# Shaping an antibody against a Cryobacterium DNA-binding protein

A tryptophan set in a helix, with its broad ring and hydrogen-bonding NH, is the most distinctive residue of our site. The target is a DNA-binding protein from an unclassified Cryobacterium, or possibly one domain of it, and the binder is an antibody Fv.

Target sequence: MRTYNGPRALTPAEVAEKTGFAAQTLANWRGLGKGPAFYKVGRLVRYDEVILDAWIAELRGGPTPKPHKNPTTPHN

Starting antibody: VH: EVQLVESGGGLVQPGGSLRLSCAASGFPLELMYIHWVRQAPGKGLEWVAATLAYLGDTTYADSVKGRFTISADTSKNTAYLQMNSLRAEDTAVYYCARESPMFNNLLAYWGQGTLVTVSS VL: DIQMTQSPSSLSASVGDRVTITCRASQSIGDDLAWYQQKPGKAPKLLIYSASTLQSGVPSRFSGSRSGTDFTLTISSLQPEDFATYYCQQYRSGTTFGQGTKVEIK

Predicted structure:
Amino acid sequence: MRTYNGPRALTPAEVAEKTGFAAQTLANWRGLGKGPAFYKVGRLVRYDEVILDAWIAELRGGPTPKPHKNPTTPHN
Amino acid sequence: EVQLVESGGGLVQPGGSLRLSCAASGFPLELMYIHWVRQAPGKGLEWVAATLAYLGDTTYADSVKGRFTISADTSKNTAYLQMNSLRAEDTAVYYCARESPMFNNLLAYWGQGTLVTVSS
Amino acid sequence: DIQMTQSPSSLSASVGDRVTITCRASQSIGDDLAWYQQKPGKAPKLLIYSASTLQSGVPSRFSGSRSGTDFTLTISSLQPEDFATYYCQQYRSGTTFGQGTKVEIK
Repeated sequence: MRTYNGPRALTPAEVAEKTGFAAQTLANWRGLGKGPAFYKVGRLVRYDEVILDAWIAELRGGPTPKPHKNPTTPHN
Repeated sequence: EVQLVESGGGLVQPGGSLRLSCAASGFPLELMYIHWVRQAPGKGLEWVAATLAYLGDTTYADSVKGRFTISADTSKNTAYLQMNSLRAEDTAVYYCARESPMFNNLLAYWGQGTLVTVSS
Repeated sequence: DIQMTQSPSSLSASVGDRVTITCRASQSIGDDLAWYQQKPGKAPKLLIYSASTLQSGVPSRFSGSRSGTDFTLTISSLQPEDFATYYCQQYRSGTTFGQGTKVEIK
């Protein structure tokens, strides 16, 4: 039996599921220097879940976004 | 509610060392990018260094590489700037700042600054 | 490296004047430009990000605009509390500040 004790690395699709943002929005944000911090393993994009959770917490405590169906620009 | 407080500035001779602290409250410091920015008396702002301590993602301006080291102590929610081989041109007010959560490198929160004077 | 050329380095103005400050980026940065206000002895305060978006709590007399790599901060009617030094900052690639513009009482 193997156990992994490291932080959970999420794919963009998993982040989209967790946050409710569209995967395309997350991709656009990466190209624009926006959104949660990410890293790459080769060409693969990964998000650290601890960093993502901190980012989500900051959004809840920061400026309140207006409710809408699509997170859109100027920057989501 | 987000606060940053710098300390540790003072007078030091050329070639000396000094360690600055940036104590954070209202957020877990190691999980956000923390920047150091300095301002020489009567001059503009100069970016010095940044770190995301949890991931070990640390960068420095060319003017300070090899002389300055940024670190963090998560138990104290504090970042540090260790400054070695100090020169007269390092004389400045040193600010720590935290990024906006939405934009890389956008410095939304600033401390009050701490003065470092490098003089014989 | 992306360089920010800010002008003028200083200006004198009266309360009620329209004030315009410009920054030019050495290469394309899209809308990744911020404006800061700094008063003596204080840290910079973020006024505008994304070239034209006002930070929460910033008075509507402040505005920002972009034309290509040229960026403008405008104060539509200068108030006594607006005498300060203003900095632009690009955040597309790393962090680079303009050299600042001091706005003084005429």

Numbering runs sequentially along each chain, without an antibody numbering scheme. All structures and binding effects here are computed, not measured. Each variant is made from and compared with the baseline, the best design so far. We begin with an antibody that cannot be placed reliably on the target.

## 1. Heavy-chain N105R

With N105R in CDR-H3, predicted binding is weaker. Neither the asparagine nor the arginine version docks convincingly, so contacts cannot explain the loss. The baseline stays.

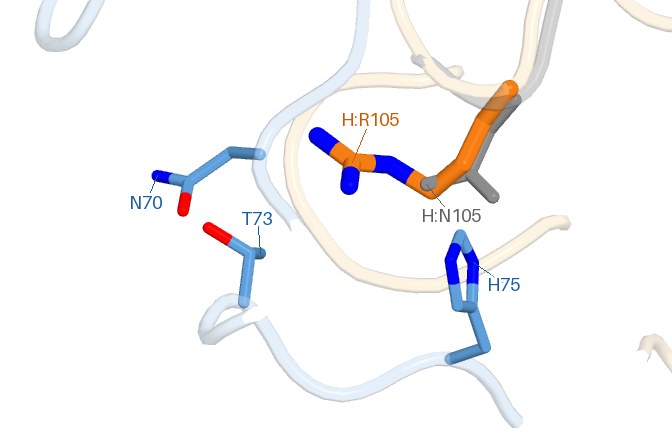
Heavy-chain N105R near target Asn70, Thr73 and His75, with the old binder laid onto the new pose (old side chain gray, new orange, target blue). These views use one predicted model apiece and draw its polar contacts as dashes; the text counts only contacts that most of the models share.

## 2. Heavy-chain S100H

S100H, also in CDR-H3, makes predicted binding stronger and is carried forward. The antibody now has a credible placement, in which His100 just brushes target Pro65. So light a contact explains little; perhaps histidine helps by shaping the loop.

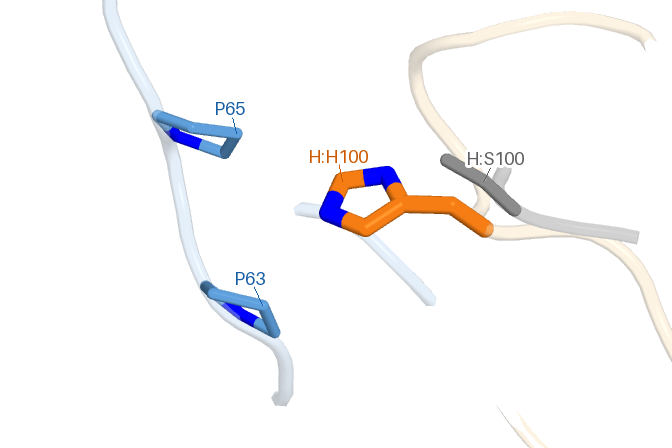
Heavy-chain S100H with target Pro63 and Pro65.

## 3. Heavy-chain N104L

The CDR-H3 substitution N104L gives much weaker predicted binding and is dropped. Asn104 hydrogen-bonds to the backbone of target Gly33 through both its main chain and its side chain. With leucine, reliable docking is lost. An exposed stretch of backbone probably suits a polar amide better than a hydrocarbon.

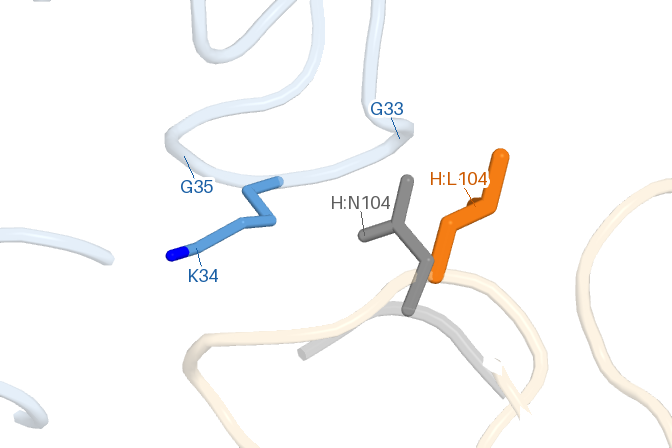
Heavy-chain N104L with target Gly33, Lys34 and Gly35.

## 4. Heavy-chain F27L and L55V

Pairing F27L in CDR-H1 with L55V in CDR-H2 leaves predicted binding far weaker, and neither is kept. In the baseline, Phe27 grazes target Glu58 and Leu55 rests on target Ile51. The variant has no dependable placement. Smaller side chains may fall short of the surface, but we cannot separate their effects.

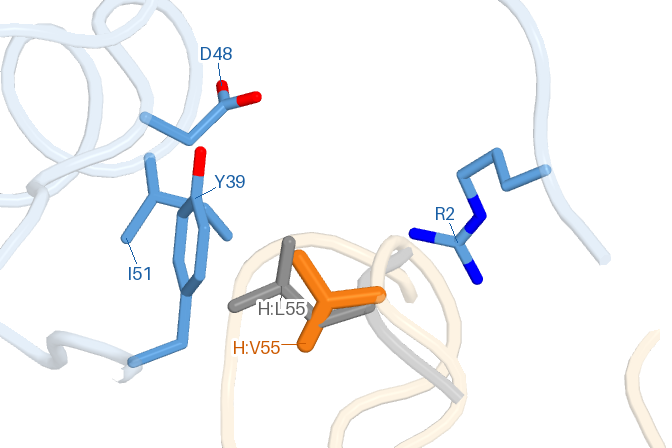
Heavy-chain L55V, laid onto the earlier pose, with target Tyr39, Asp48 and Ile51.

## 5. Heavy-chain L52I

L52I in CDR-H2 weakens predicted binding, so leucine stays. Leu52 lies against target Ile51, whereas the isoleucine variant docks uncertainly. Since these side chains are isomers, shape probably matters here: isoleucine branches closer to the backbone.

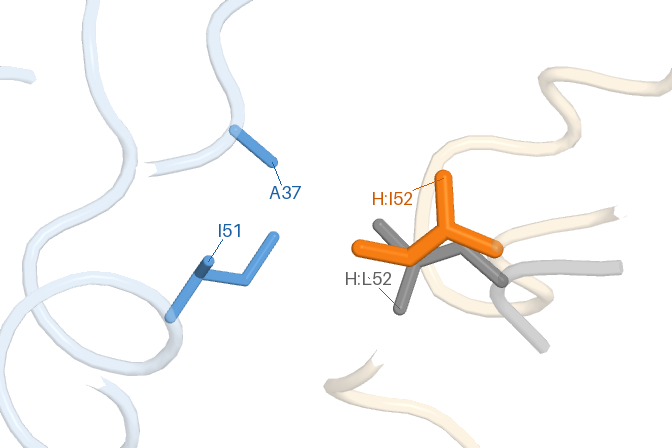
Heavy-chain L52I with target Ala37 and Ile51.

## 6. Heavy-chain Y54D and L55K

When CDR-H2 takes Y54D and L55K, predicted binding is much weaker, and both are discarded. Tyr54 had covered target Arg2, Asp48, Val50 and Ile51, with Leu55 also on Ile51; now no clear pose emerges. Aspartate may repel target Asp48, and lysine may suit the nonpolar patch poorly.

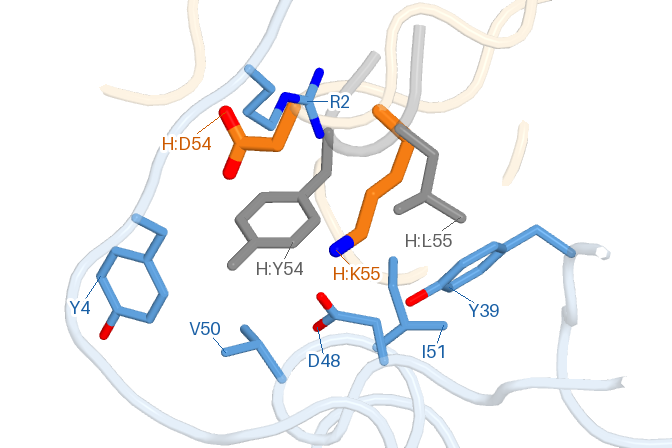
Heavy-chain Y54D and L55K, laid onto the earlier pose, with target Arg2, Asp48, Val50 and Ile51.

## 7. Heavy-chain F103Y and light-chain Y49L

With heavy-chain F103Y in CDR-H3 and light-chain Y49L in the framework, predicted binding is about the same, and the baseline stands. Heavy-chain Phe103 touches target Lys34 and Pro67; tyrosine keeps Lys34 in a shifted pose. Light-chain position 49 has no lasting target contact with either residue.

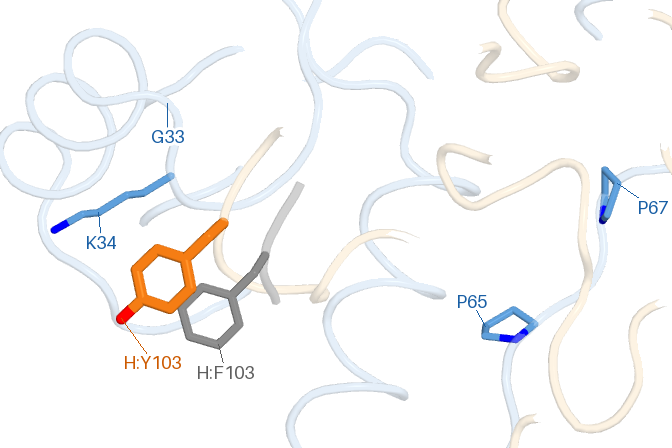
Heavy-chain F103Y with target Gly33, Lys34, Pro65 and Pro67.

## 8. Heavy-chain Y54I

Y54I alone in CDR-H2 makes predicted binding far weaker and is set aside. The tyrosine's contacts around target Asp48, Val50 and Ile51 give way to an unreliable placement. Hydrophobicity seems insufficient here, perhaps because isoleucine lacks the reach.

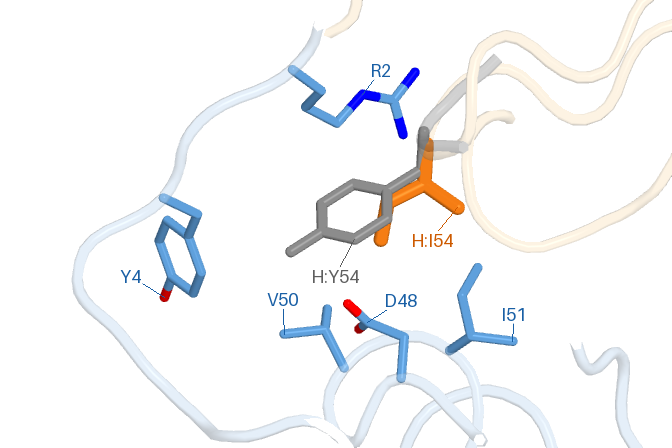
Heavy-chain Y54I, laid onto the earlier pose, with target Arg2, Asp48, Val50 and Ile51.

## 9. Heavy-chain Y54R

At the same position, Y54R gives much stronger predicted binding and joins the baseline. Arginine preserves the contacts with target Asp48, Val50 and Ile51, gives up target Arg2, and adds a salt bridge to Asp48. The pose shifts, bringing heavy-chain Leu55 against target Tyr39 as well.

Arginine plausibly does two jobs: its long stem covers nonpolar surface as tyrosine did, while its positive tip pairs with the acid. Neither isoleucine nor aspartate offers that combination.

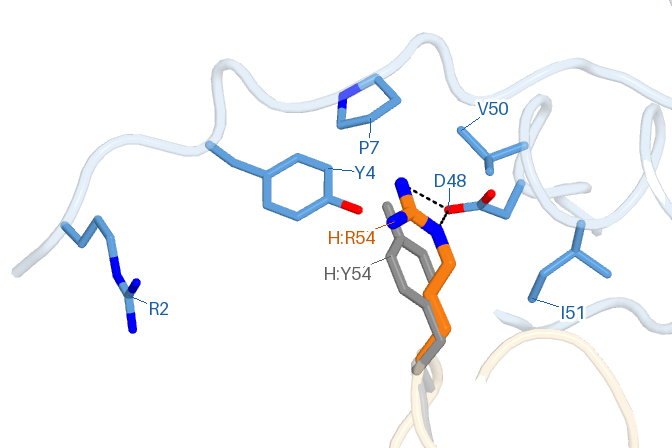
Heavy-chain Y54R with target Arg2, Asp48, Val50 and Ile51.

## 10. Heavy-chain L31H and L55W

After L31H in CDR-H1 and L55W in CDR-H2, predicted binding is far weaker, so both leucines remain. Leu31 nestles against target Val50, Ile51 and Ala54, and Leu55 against target Tyr39 and Ile51. The variant finds no trustworthy pose. Histidine's polarity, tryptophan's bulk or both could be responsible.

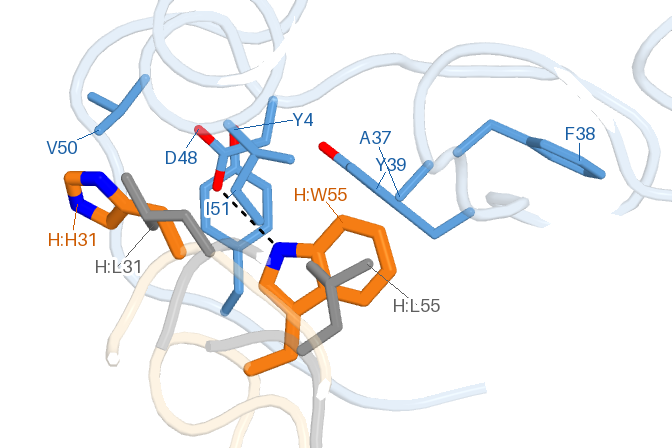
Heavy-chain L31H and L55W with target Tyr39, Val50 and Ile51.

## 11. Heavy-chain L31F and L55A

L31F with L55A, at the same positions, also weakens predicted binding greatly and is not retained. Docking again becomes uncertain, although both replacements are nonpolar. Phenylalanine may crowd the target helix, or alanine may leave a gap beside target Tyr39 and Ile51.

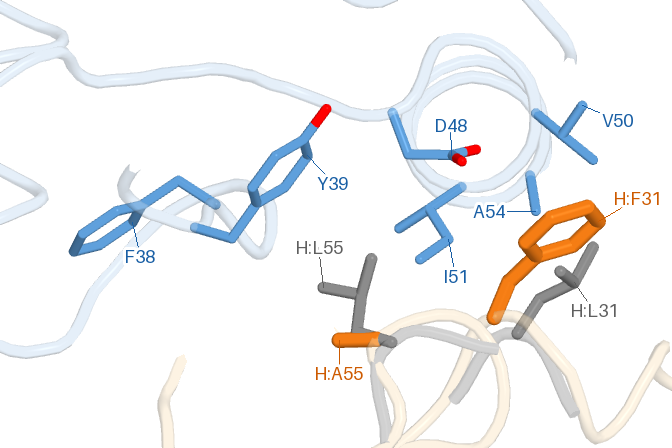
Heavy-chain L31F and L55A, laid onto the earlier pose, with target Tyr39, Val50, Ile51 and Ala54.

## 12. Heavy-chain R98E and F103W

Together, R98E and F103W in CDR-H3 yield much weaker predicted binding and are rejected. Arg98 forms a salt bridge with target Glu58; glutamate instead puts like charges close together, and the antibody sits differently. Trp103 still touches target Lys34. Charge reversal is the likelier cause, though it is not tested alone.

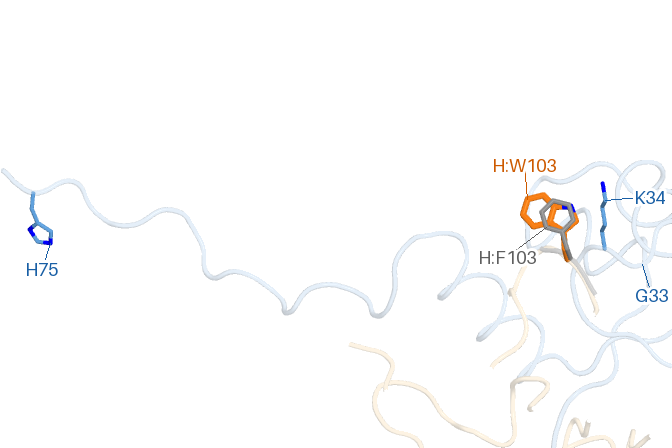
Heavy-chain F103W with target Gly33, Lys34 and His75.

## 13. Heavy-chain N104P

With N104P in CDR-H3, predicted binding is far weaker, and asparagine stays. In the shifted pose, proline touches target Gly33 and Lys34, and heavy-chain Met102 reaches target Trp55. However, the main-chain hydrogen bond to Gly33 disappears. Proline has no backbone NH and restricts loop geometry, costs that the added packing apparently cannot repay.

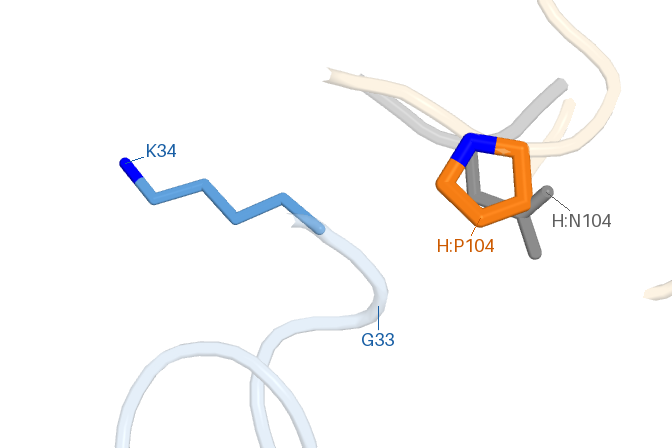
Heavy-chain N104P with target Gly33 and Lys34.

## 14. Light-chain S50N

S50N in CDR-L2 leaves predicted binding essentially unchanged and is not adopted. Neither serine nor asparagine engages the target consistently, which fits the lack of effect.

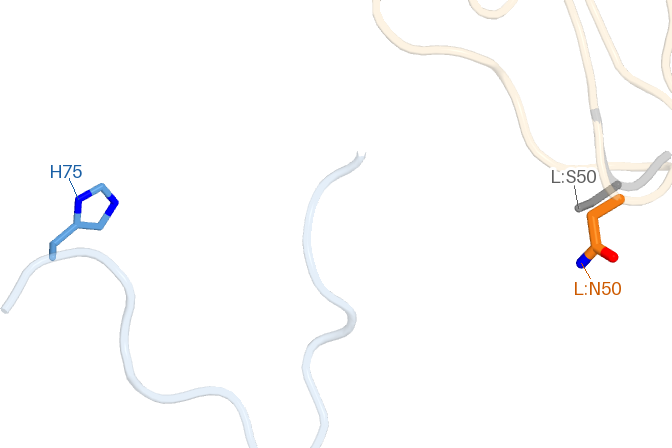
Light-chain S50N with target His75.

## 15. Heavy-chain M102L and light-chain R92N

Combining heavy-chain M102L in CDR-H3 with light-chain R92N in CDR-L3 makes predicted binding much weaker; neither is kept. Met102 lies against target Trp29 and Gly35 and shares a main-chain hydrogen bond with Gly35. Leucine loses these and meets target Leu59 instead. Light-chain position 92 has no persistent contact either way, so suspicion falls on M102L.

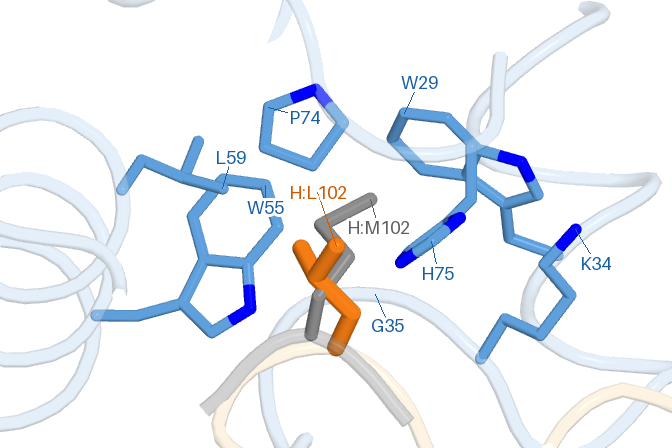
Heavy-chain M102L with target Trp29, Gly35, Trp55 and Leu59.

## 16. Heavy-chain M102E

On its own, M102E in CDR-H3 gives far weaker predicted binding and is dropped. The hold on target Trp29 and Gly35 gives way to uncertain docking. Glutamate is unbranched but charged, and leucine is nonpolar but branched, so methionine may fit by being both flexible and nonpolar.

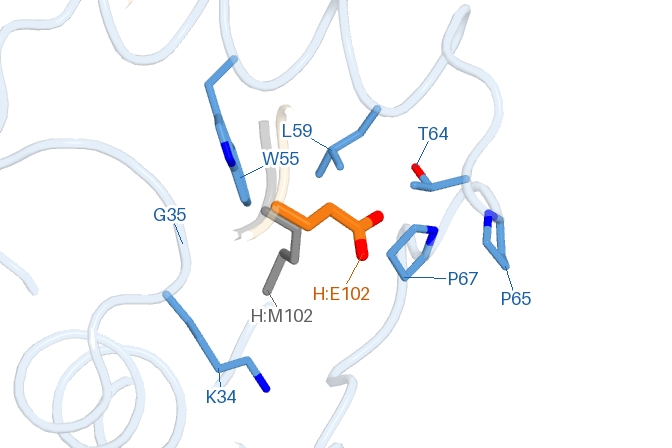
Heavy-chain M102E, laid onto the earlier pose, with target Gly35, Trp55 and Leu59.

## 17. Heavy-chain M32W and P101V

With M32W in CDR-H1 and P101V in CDR-H3, predicted binding is stronger, and both enter the baseline. Previously, Met32 and Pro101 each leaned on target Glu58. As the pose shifts, Trp32 spreads across target Ala54, Trp55 and Glu58. Val101 retains the hydrogen bond from its backbone to target Trp55 and fits against Trp55, Glu58 and Leu59. Fuller coverage of the helix probably explains the gain, but neither substitution can be credited separately.

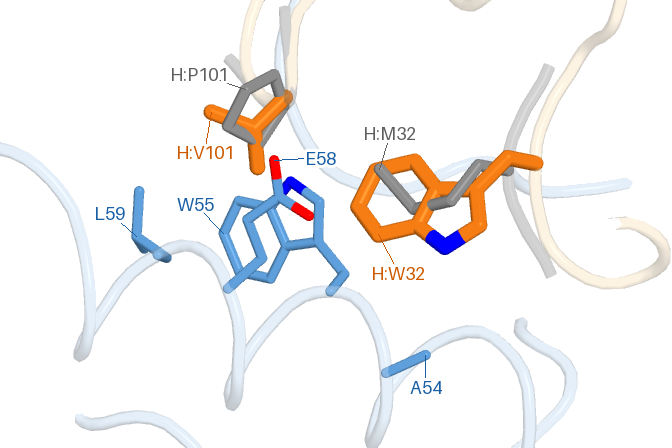
Heavy-chain M32W and P101V with target Ala54, Trp55, Glu58 and Leu59.

## 18. Heavy-chain F103I

After F103I in CDR-H3, predicted binding holds about level, and phenylalanine stays. Phe103 rests on target Lys34, while isoleucine only skims Gly33 and Lys34. The aromatic ring therefore seems to contribute little.

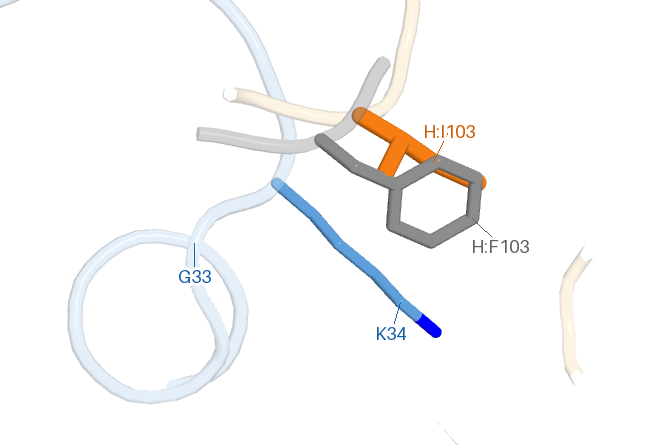
Heavy-chain F103I with target Gly33 and Lys34.

## What this target wants from a binder

The best design is variant 17, carrying heavy-chain M32W, Y54R, S100H and P101V. Its predicted binding is much stronger than that of the starting antibody, and its interface is modelled with confidence.

Final antibody: VH: EVQLVESGGGLVQPGGSLRLSCAASGFPLELWYIHWVRQAPGKGLEWVAATLARLGDTTYADSVKGRFTISADTSKNTAYLQMNSLRAEDTAVYYCAREHVMFNNLLAYWGQGTLVTVSS VL: DIQMTQSPSSLSASVGDRVTITCRASQSIGDDLAWYQQKPGKAPKLLIYSASTLQSGVPSRFSGSRSGTDFTLTISSLQPEDFATYYCQQYRSGTTFGQGTKVEIK

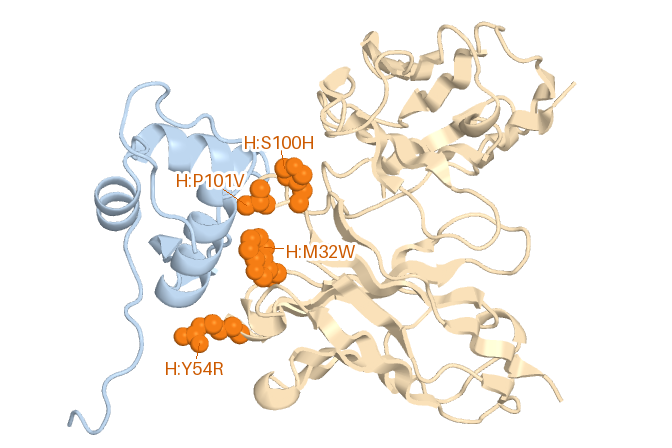
The whole final complex, with the target pale blue, the binder pale orange and side chains that differ from the start as orange spheres.

The predictions favor a heavy-chain surface that covers the target helix with well-fitted nonpolar side chains. Heavy-chain Leu31, Leu52 and Leu55 gather around target Ile51, while heavy-chain Trp32 and Val101 meet target Trp55. Long, positive side chains complete the patch, pairing heavy-chain Arg54 with target Asp48 and heavy-chain Arg98 with target Glu58.

At the neighboring target loop, the predictions favor backbone hydrogen bonds: heavy-chain Met102 with target Gly35, and heavy-chain Asn104 with target Gly33. A small polar residue appears to suit position 104, and a flexible nonpolar one position 102, where methionine also reaches target Trp29, Trp55 and Leu59. Histidine is preferred to serine at heavy-chain position 100, for reasons the contacts leave unclear. Heavy-chain position 103 and light-chain positions 49 and 50 look more tolerant.

The models argue against placing acids beside the target's acids, reshaping the leucine cluster, putting a short side chain at heavy-chain position 54, or disturbing the loop pairing with charge or branching at heavy-chain 102 and leucine or proline at 104.